Shaping a minibinder for a thiol:disulfide interchange protein

The surface this binder covers belongs to a thiol:disulfide interchange protein from Alphaproteobacteria. It is made mostly of loops, which offer a tryptophan, several other nonpolar side chains and backbone groups available for hydrogen bonding. The binder is a helical protein of 68 residues. Every structure and every effect on binding described here is computed, not measured.

Target sequence: MPALAIVLILSGCDREPDPAPQESAAQTEAGKEARPGEIDRSHAGDLMPVANMVDPEGAVLNLGALQGRPVLMNLWATWCAPCVKEMPMLDQLAADYEDELNVVTISQDMGDPAKITAFFEKNDINSLPPWIDPQLALGEAIGAATLPTTVMYDRSGQEVWRVTGELDWSSEAAREAVQQVVDTP

Starting binder: QPEDPYSHVLDEETMKAIADQFGIDADDPEFRREWERFRREALSPGGSPSAFWRFLRFALRRYQAKQQ

Here is the predicted structure of the unmutated complex.
Amino acid sequence: MPALAIVLILSGCDREPDPAPQESAAQTEAGKEARPGEIDRSHAGDLMPVANMVDPEGAVLNLGALQGRPVLMNLWATWCAPCVKEMPMLDQLAADYEDELNVVTISQDMGDPAKITAFFEKNDINSLPPWIDPQLALGEAIGAATLPTTVMYDRSGQEVWRVTGELDWSSEAAREAVQQVVDTP
Amino acid sequence: QPEDPYSHVLDEETMKAIADQFGIDADDPEFRREWERFRREALSPGGSPSAFWRFLRFALRRYQAKQQ
Repeated sequence: MPALAIVLILSGCDREPDPAPQESAAQTEAGKEARPGEIDRSHAGDLMPVANMVDPEGAVLNLGALQGRPVLMNLWATWCAPCVKEMPMLDQLAADYEDELNVVTISQDMGDPAKITAFFEKNDINSLPPWIDPQLALGEAIGAATLPTTVMYDRSGQEVWRVTGELDWSSEAAREAVQQVVDTP
Repeated sequence: QPEDPYSHVLDEETMKAIADQFGIDADDPEFRREWERFRREALSPGGSPSAFWRFLRFALRRYQAKQQ
């Protein structure tokens, strides 16, 4: 008598839920259906990578040192036409949010770092620091499909959203998406 | 509006700009094979985001070998 009751109770309490079809979900997430220029929240919670950036003068900054303030990280290169097109708008965004947000544009260029300095001078980029990813490590670390890729991190270093491809960073929609993260304690 | 996130990196002009940046002849047979491999993977259903970065790291290795 007692053994049957115990078995029934254990059966009812210990059922693991049926696994969701992981194959379908994984295939959907692994698909190449990112829509360029749209806010993508499907990677929310991913951690900002801890990697070293360098500047043309040889200064090193570890991305982990940026925690405690929201970070807008942009991967770009001088050979990437849509990247170049959005750089002035990212520079203005950095100027407008100087004390509230770290806007960090990180070049995937190779060769003489003076080319980054020259690009900034030619395009009147004044608020963005000229960071470079010398090992081309960041693209894979964040699972970026292409360039440009821009990731919005909160104060704790967690991804809130990303944009694949170019975006008008001066637009009301883009500015609102940034402001919402900045306003979150 | 763009049709896919790879459209600008799959064209010849971008390929040549990458080759030039890394000091590689754009007609180099090995470079062309690696670029075509990237294009095929990028256009495949379920293509990996890492395909683009594997191609760039191939180019980086070629650049670094020339600096040694």

At the start, the binder's opening loop and helix 1 lie along target Ala145, Thr146 and Leu147. Helix 2 covers target Trp79, Asp109 and Met110, while helix 4 spans from Trp79 to the target stretch between Gln135 and Leu147. Each round alters the reference, meaning the best design so far, and is compared with it. All changes are in the binder.

Round 1. Q: What does F52N, in helix 4, do? A: It is predicted to diminish binding sharply. Binder Phe52 rests against target Trp79, Thr146 and Leu147, and with asparagine the binder can no longer be placed reliably. A small polar amide probably cannot fill this nonpolar space. The starting design remains the reference.

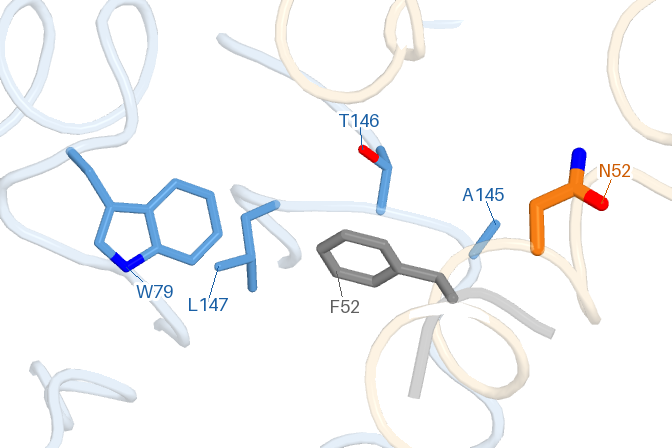
F52N beside target Trp79, Thr146 and Leu147, with the old side chain in gray, the new one in orange and target residues in blue. In every panel, a dashed line is a polar contact in that particular model; only those that persist from model to model count as bonds in the text.

Round 2. Q: How does W53F, also in helix 4, fare? A: The change is predicted to boost binding and becomes the reference. Binder Trp53 touches target Gln108, Gly139, Glu140, Ala144 and Leu147, and hydrogen-bonds to the Ala144 backbone. Phe53 gives up that bond and sits against target Gly139, Ala144, Thr146 and Leu147. Binder Pro49, Arg57 and Tyr63 each gain a contact, so the smaller ring may let its neighbours settle closer.

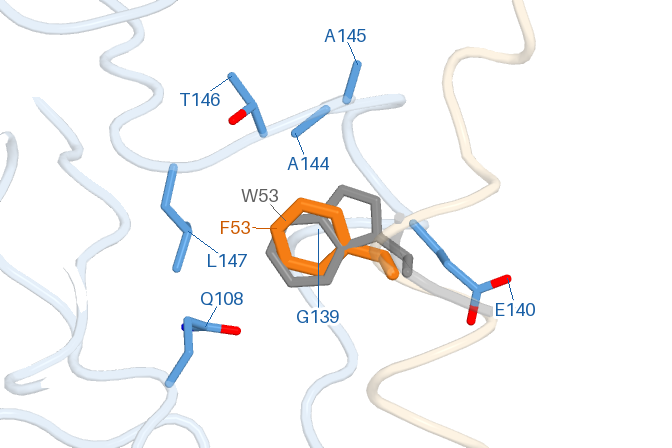
W53F among target Gln108, Gly139, Glu140, Ala144, Thr146 and Leu147.

Round 3. Q: What follows from R57W in helix 4? A: Predicted binding is greatly diminished, so arginine stays. Binder Arg57 forms a salt bridge with target Glu140 and hydrogen-bonds to the backbones of Gln135 and Leu136. Tryptophan keeps the Leu136 bond and some packing, but loses the other bond and the bridge. Binder Gln21 and Pro49 also lose hydrogen bonds. The site appears to suit a positive group with several donors.

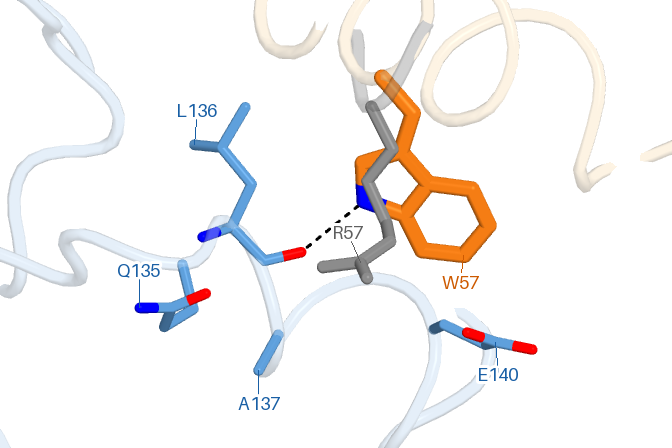
R57W with target Gln135, Leu136 and Glu140.

Round 4. Q: What about Q1T, at the N-terminus, with V9T in helix 1? A: Together they are predicted to diminish binding, and neither is kept. Binder position 1 has no stable contact with either residue, and position 9 only grazes target Thr146 in both forms. The contacts do not explain the loss.

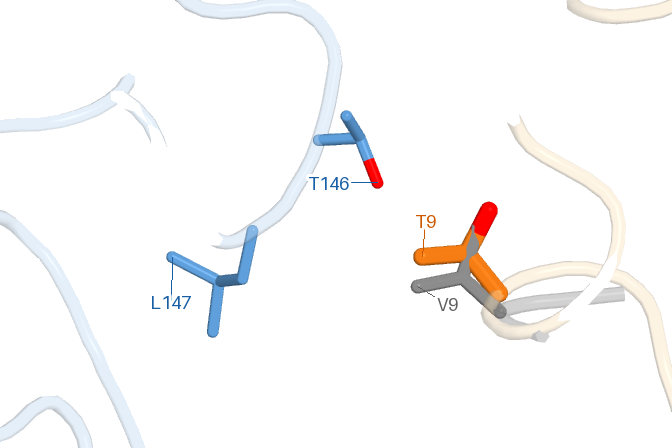
V9T near target Thr146 and Leu147.

Round 5. Q: How does the loop before helix 4 take P49L? A: Binding is predicted to diminish steeply, so proline stays. Binder Pro49 shares a backbone-to-backbone hydrogen bond with target Ala145, whereas leucine simply leans on that residue. Binder Gln21 also loses its bond to target Trp79. Proline restricts the backbone, and that stiffness may help position the following helix.

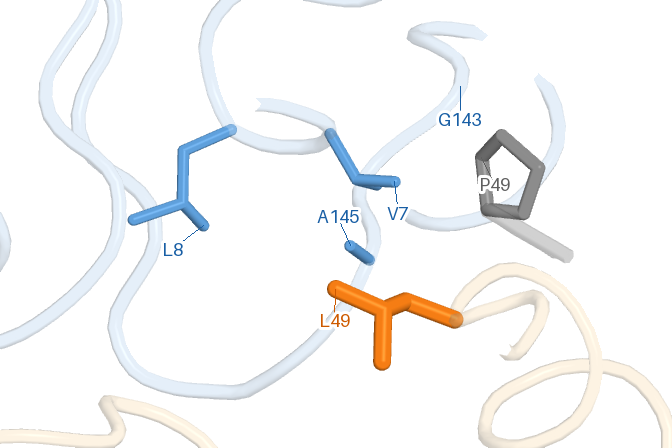
P49L with target Val7, Leu8, Gly143 and Ala145.

Round 6. Q: What happens with I18W in helix 2 and L56E in helix 4? A: The pair is predicted to diminish binding severely and is dropped. Binder Ile18 and Leu56 both press on target Trp79, while the variant has no dependable bound arrangement. Crowding by the large ring or burial of a negative charge could be responsible, but the two effects are not separated.

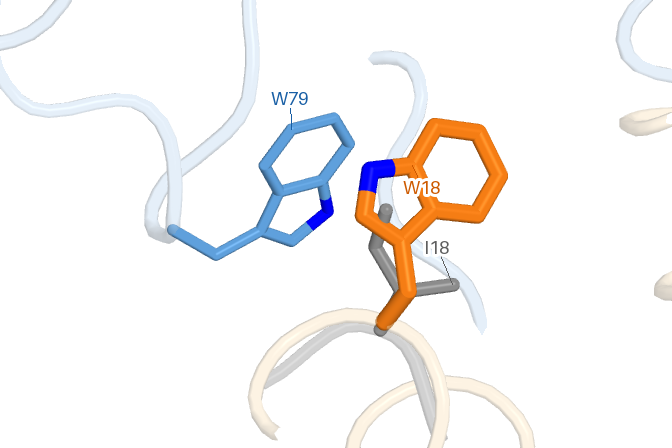
I18W beside target Trp79, with the variant laid onto the reference's pose.

Round 7. Q: What is the effect of S50T, in the loop before helix 4? A: Predicted binding is about the same, and the reference stands. Binder Ser50 only brushes target Ala144, and threonine makes no lasting contact. The backbone bond between binder Pro49 and target Ala145 disappears too, which suggests that losing this bond does not by itself explain round 5.

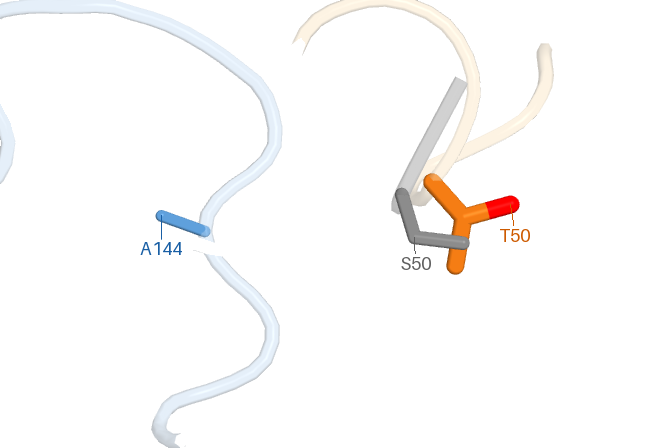
S50T near target Ala144.

Round 8. Q: How does L60I, in helix 4, compare? A: It is predicted to diminish binding greatly and is set aside. Binder Leu60 nestles against target Met110, Gln135 and Leu136, but with isoleucine no trustworthy placement emerges. Both residues are nonpolar and equal in size, so shape is the likely cause: isoleucine branches next to the backbone, which can hinder packing on a helix.

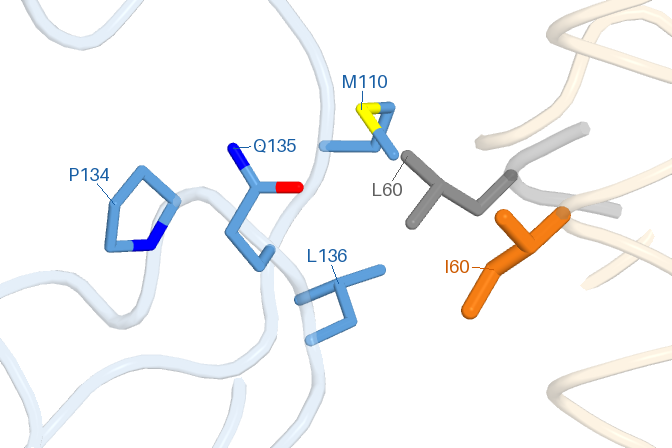
L60I with target Met110, Pro134, Gln135 and Leu136.

Round 9. Q: What comes of F58A in helix 4? A: Modelled binding holds roughly level, so the reference keeps phenylalanine. Neither side chain has a steady contact with the target, which probably explains the tolerance. Elsewhere, target Trp79 gains a contact with binder Ala17 and loses one with binder Leu56, while binder Arg54 reaches target Glu140.

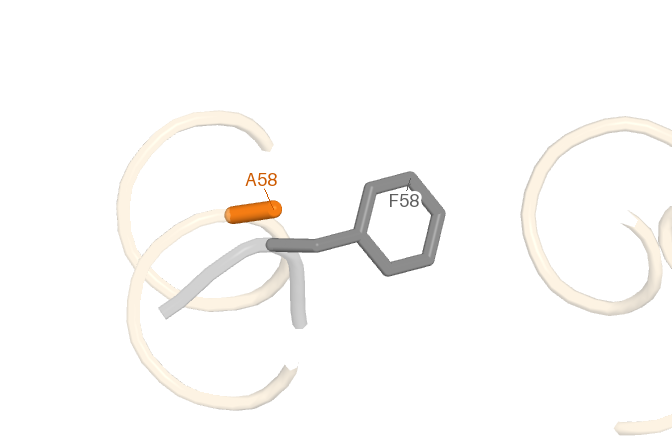
F58A, with no target residue close enough to be drawn.

Round 10. Q: What does F52Y do in helix 4? A: Predicted binding diminishes markedly, and phenylalanine is retained. Both rings lie against target Trp79 and Leu147. However, binder Gln21 loses its hydrogen bonds to target Trp79 and Asp109 and gains one to target Lys115. The added hydroxyl may fit poorly and shift the interface. Together with F52N, this points to a preference for a wholly nonpolar ring.

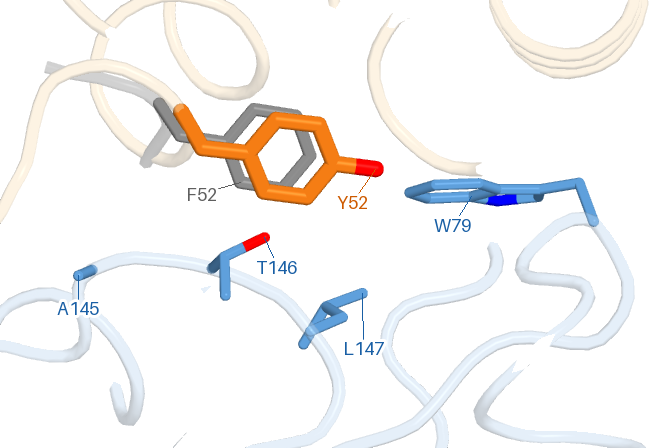
F52Y beside target Trp79, Ala145, Thr146 and Leu147.

Round 11. Q: And F53T, one position along? A: This change is predicted to diminish binding heavily and is discarded. Binder Phe53 fills the space by target Gly139, Ala144, Thr146 and Leu147, and the threonine variant cannot be positioned with confidence. Threonine is probably too short and polar for a site that accepts either aromatic ring tried.

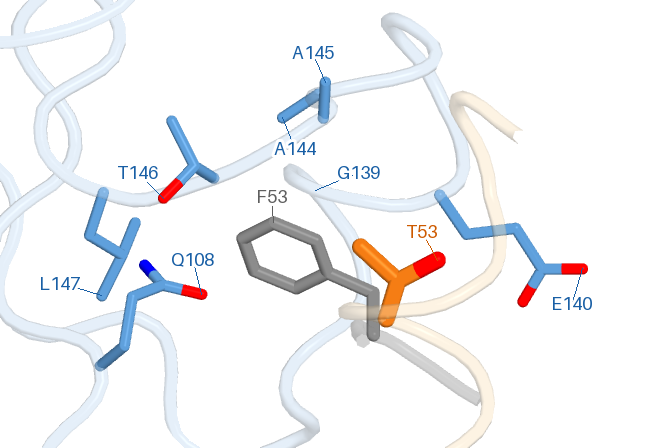
F53T among target Gly139, Ala144, Thr146 and Leu147.

Round 12. Q: What results from the N-terminal Q1T with H8T in helix 1? A: Binding is predicted to diminish, leaving the reference as it is. Like binder His8, Thr8 touches target Pro82 and bonds to the Leu147 backbone, and it adds a hydrogen bond to target Thr146. Binder Glu3 gains a salt bridge with target Arg35, while binder Arg57 loses its bond to the target Leu136 backbone. New polar contacts thus need not bring a net gain. Position 1 still has no steady contact, but Q1T also appears in round 4 and cannot be ruled out as a cause.

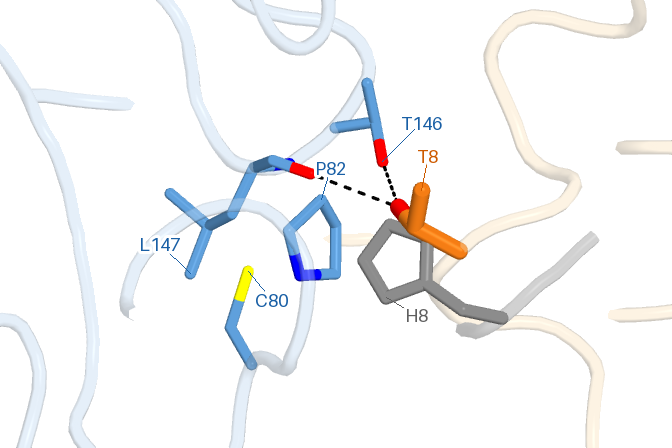
H8T with target Cys80, Pro82, Thr146 and Leu147.

Round 13. Q: How does helix 4 respond to L56F? A: The change is predicted to diminish binding substantially, so leucine stays. Binder Leu56 touches target Trp79, and phenylalanine reaches Gln108 and Leu136 as well. Yet binder Gln21 loses its bond to target Asp109, and binder Arg57 loses both bonds to the target backbone. The larger ring may wedge these polar partners apart.

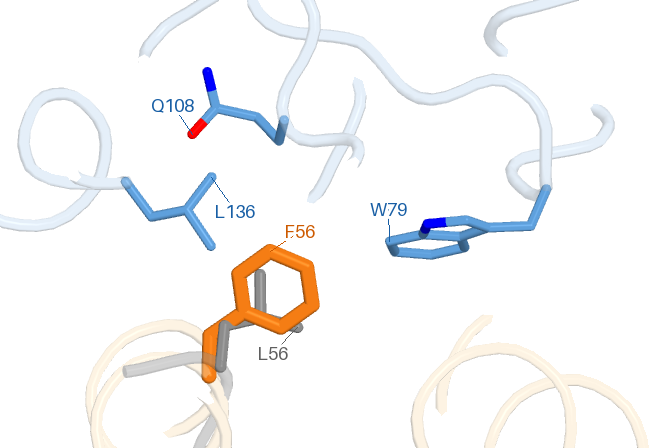
L56F with target Trp79, Gln108 and Leu136.

Round 14. Q: What do Q21N in helix 2 and L60R in helix 4 do together? A: They are predicted to boost binding, and both enter the reference. Binder Asn21 keeps glutamine's hydrogen bonds to target Asp109 and the Met110 backbone, and rests against Trp79 instead of bonding to it. Binder Arg60 preserves leucine's packing with target Met110, Gln135 and Leu136, and adds hydrogen bonds to Gln135 and the Pro134 backbone. Unlike isoleucine, arginine is unbranched near the backbone, so its stem may stand in for leucine while its tip finds polar partners. Binder Tyr6, Phe52 and Tyr63 also gain contacts, and Pro49 loses its backbone bond. Neither change can be credited alone.

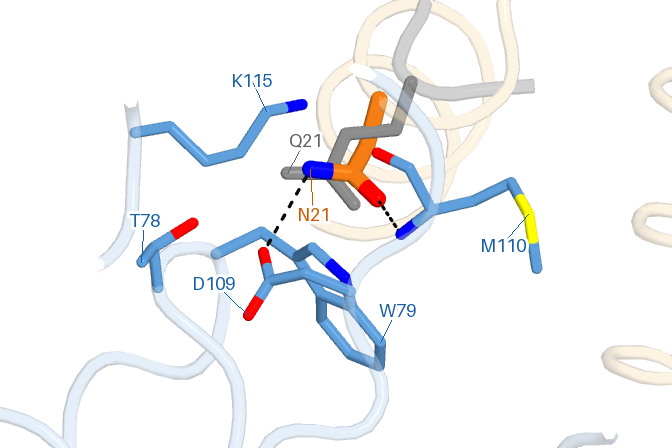
Q21N beside target Trp79, Asp109 and Met110.

Round 15. Q: What about K16E in helix 2 with W35F in helix 3? A: Predicted binding scarcely moves, and the pair is not carried forward. Neither position engages the target steadily before or after, though binder Phe52 gains a contact with target Thr146. The charge reversal and smaller ring are probably tolerated because they lie outside the interface.

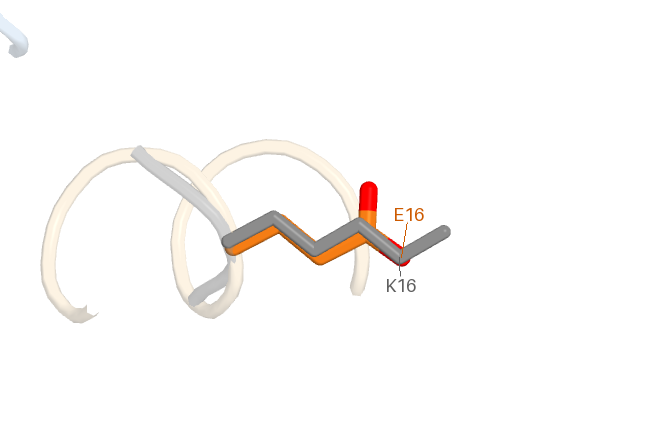
K16E, with no target residue near enough to be shown.

Round 16. Q: How do the loop changes P5L and D11S fare? A: They leave predicted binding essentially unchanged, and the reference stands. Binder Pro5 touches target Pro36 and Thr164 and makes a backbone hydrogen bond to Thr146, while leucine keeps only the Thr164 contact. Binder Tyr6 and Phe52 also shed contacts, and position 11 has no steady partner either way. This edge of the interface seems forgiving.

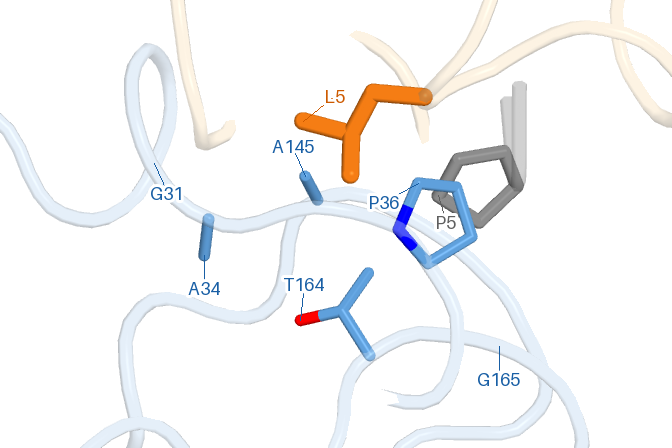
P5L near target Pro36, Ala145 and Thr164.

Round 17. Q: What does A17F do in helix 2? A: It is predicted to diminish binding, so alanine remains. Both side chains merely skim target Trp79, and the ring adds no firm packing. Binder Tyr6 loses touch with target Thr164, and binder Phe52 with target Ala145. Those contacts also vanish without cost in round 16, so the cause is unclear.

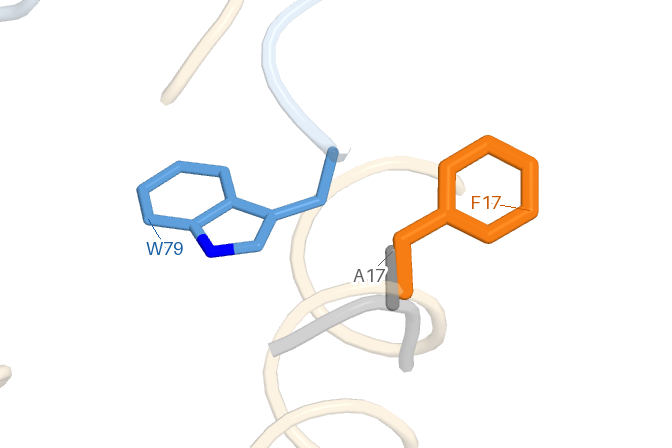
A17F beside target Trp79.

Round 18. Q: What is the effect of V9L in helix 1? A: Computed binding stays about level, and valine is kept. Binder Leu9 sits against target Thr146, which valine hardly reaches. That gain may be offset by the contacts that binder Thr14, Phe52 and Phe53 lose with target Trp79, Ala145 and Gln108, respectively.

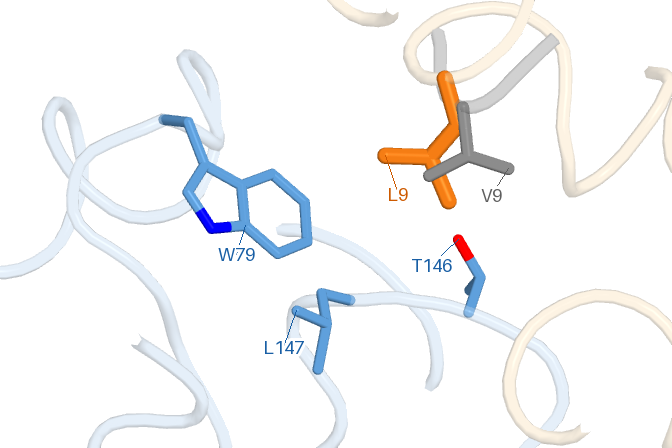
V9L with target Trp79, Thr146 and Leu147.

The best design is the reference from round 14, carrying Q21N, W53F and L60R. Together these changes are predicted to boost binding greatly over the start, and the interface is modelled with confidence.

Final binder: QPEDPYSHVLDEETMKAIADNFGIDADDPEFRREWERFRREALSPGGSPSAFFRFLRFARRRYQAKQQ

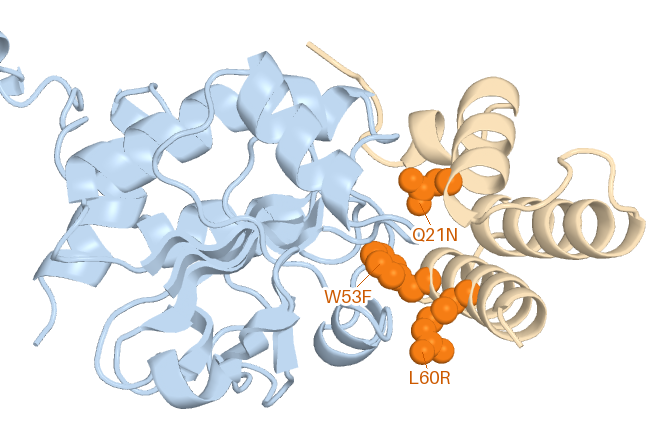
The whole final complex, with the target in pale blue, the binder in pale orange and the side chains that differ from the start as orange spheres.

What does this target want from a binder? The predictions favor a closely fitted nonpolar centre on helix 4. Phenylalanine does best among the residues tried at binder position 52, against target Trp79 and Leu147, and at position 53, against target Gly139, Ala144 and Leu147. Binder Ile18 and Leu56 supply medium-sized aliphatic side chains around target Trp79, although position 18 is never changed alone.

Around that centre, the predictions favor hydrogen bonds, many of them to the target's backbone. Arginine at binder position 57 reaches target Gln135 and Leu136 and pairs with Glu140. Asparagine at 21 and arginine at 60 are favored as a pair, the first bonding to target Asp109 and Met110, the second to target Pro134 and Gln135. Binder Pro49 is preferred over leucine, perhaps for its rigidity, and His8 is retained on less direct evidence.

The predictions disfavor small polar residues at binder positions 52 and 53, a hydroxyl on the ring at 52, aromatic bulk at 17, 56 or 57, and isoleucine at 60. Changes at the fringe are often neutral, though not always. At the centre, an added contact seems worthwhile only if the surrounding hydrogen bonds largely survive it.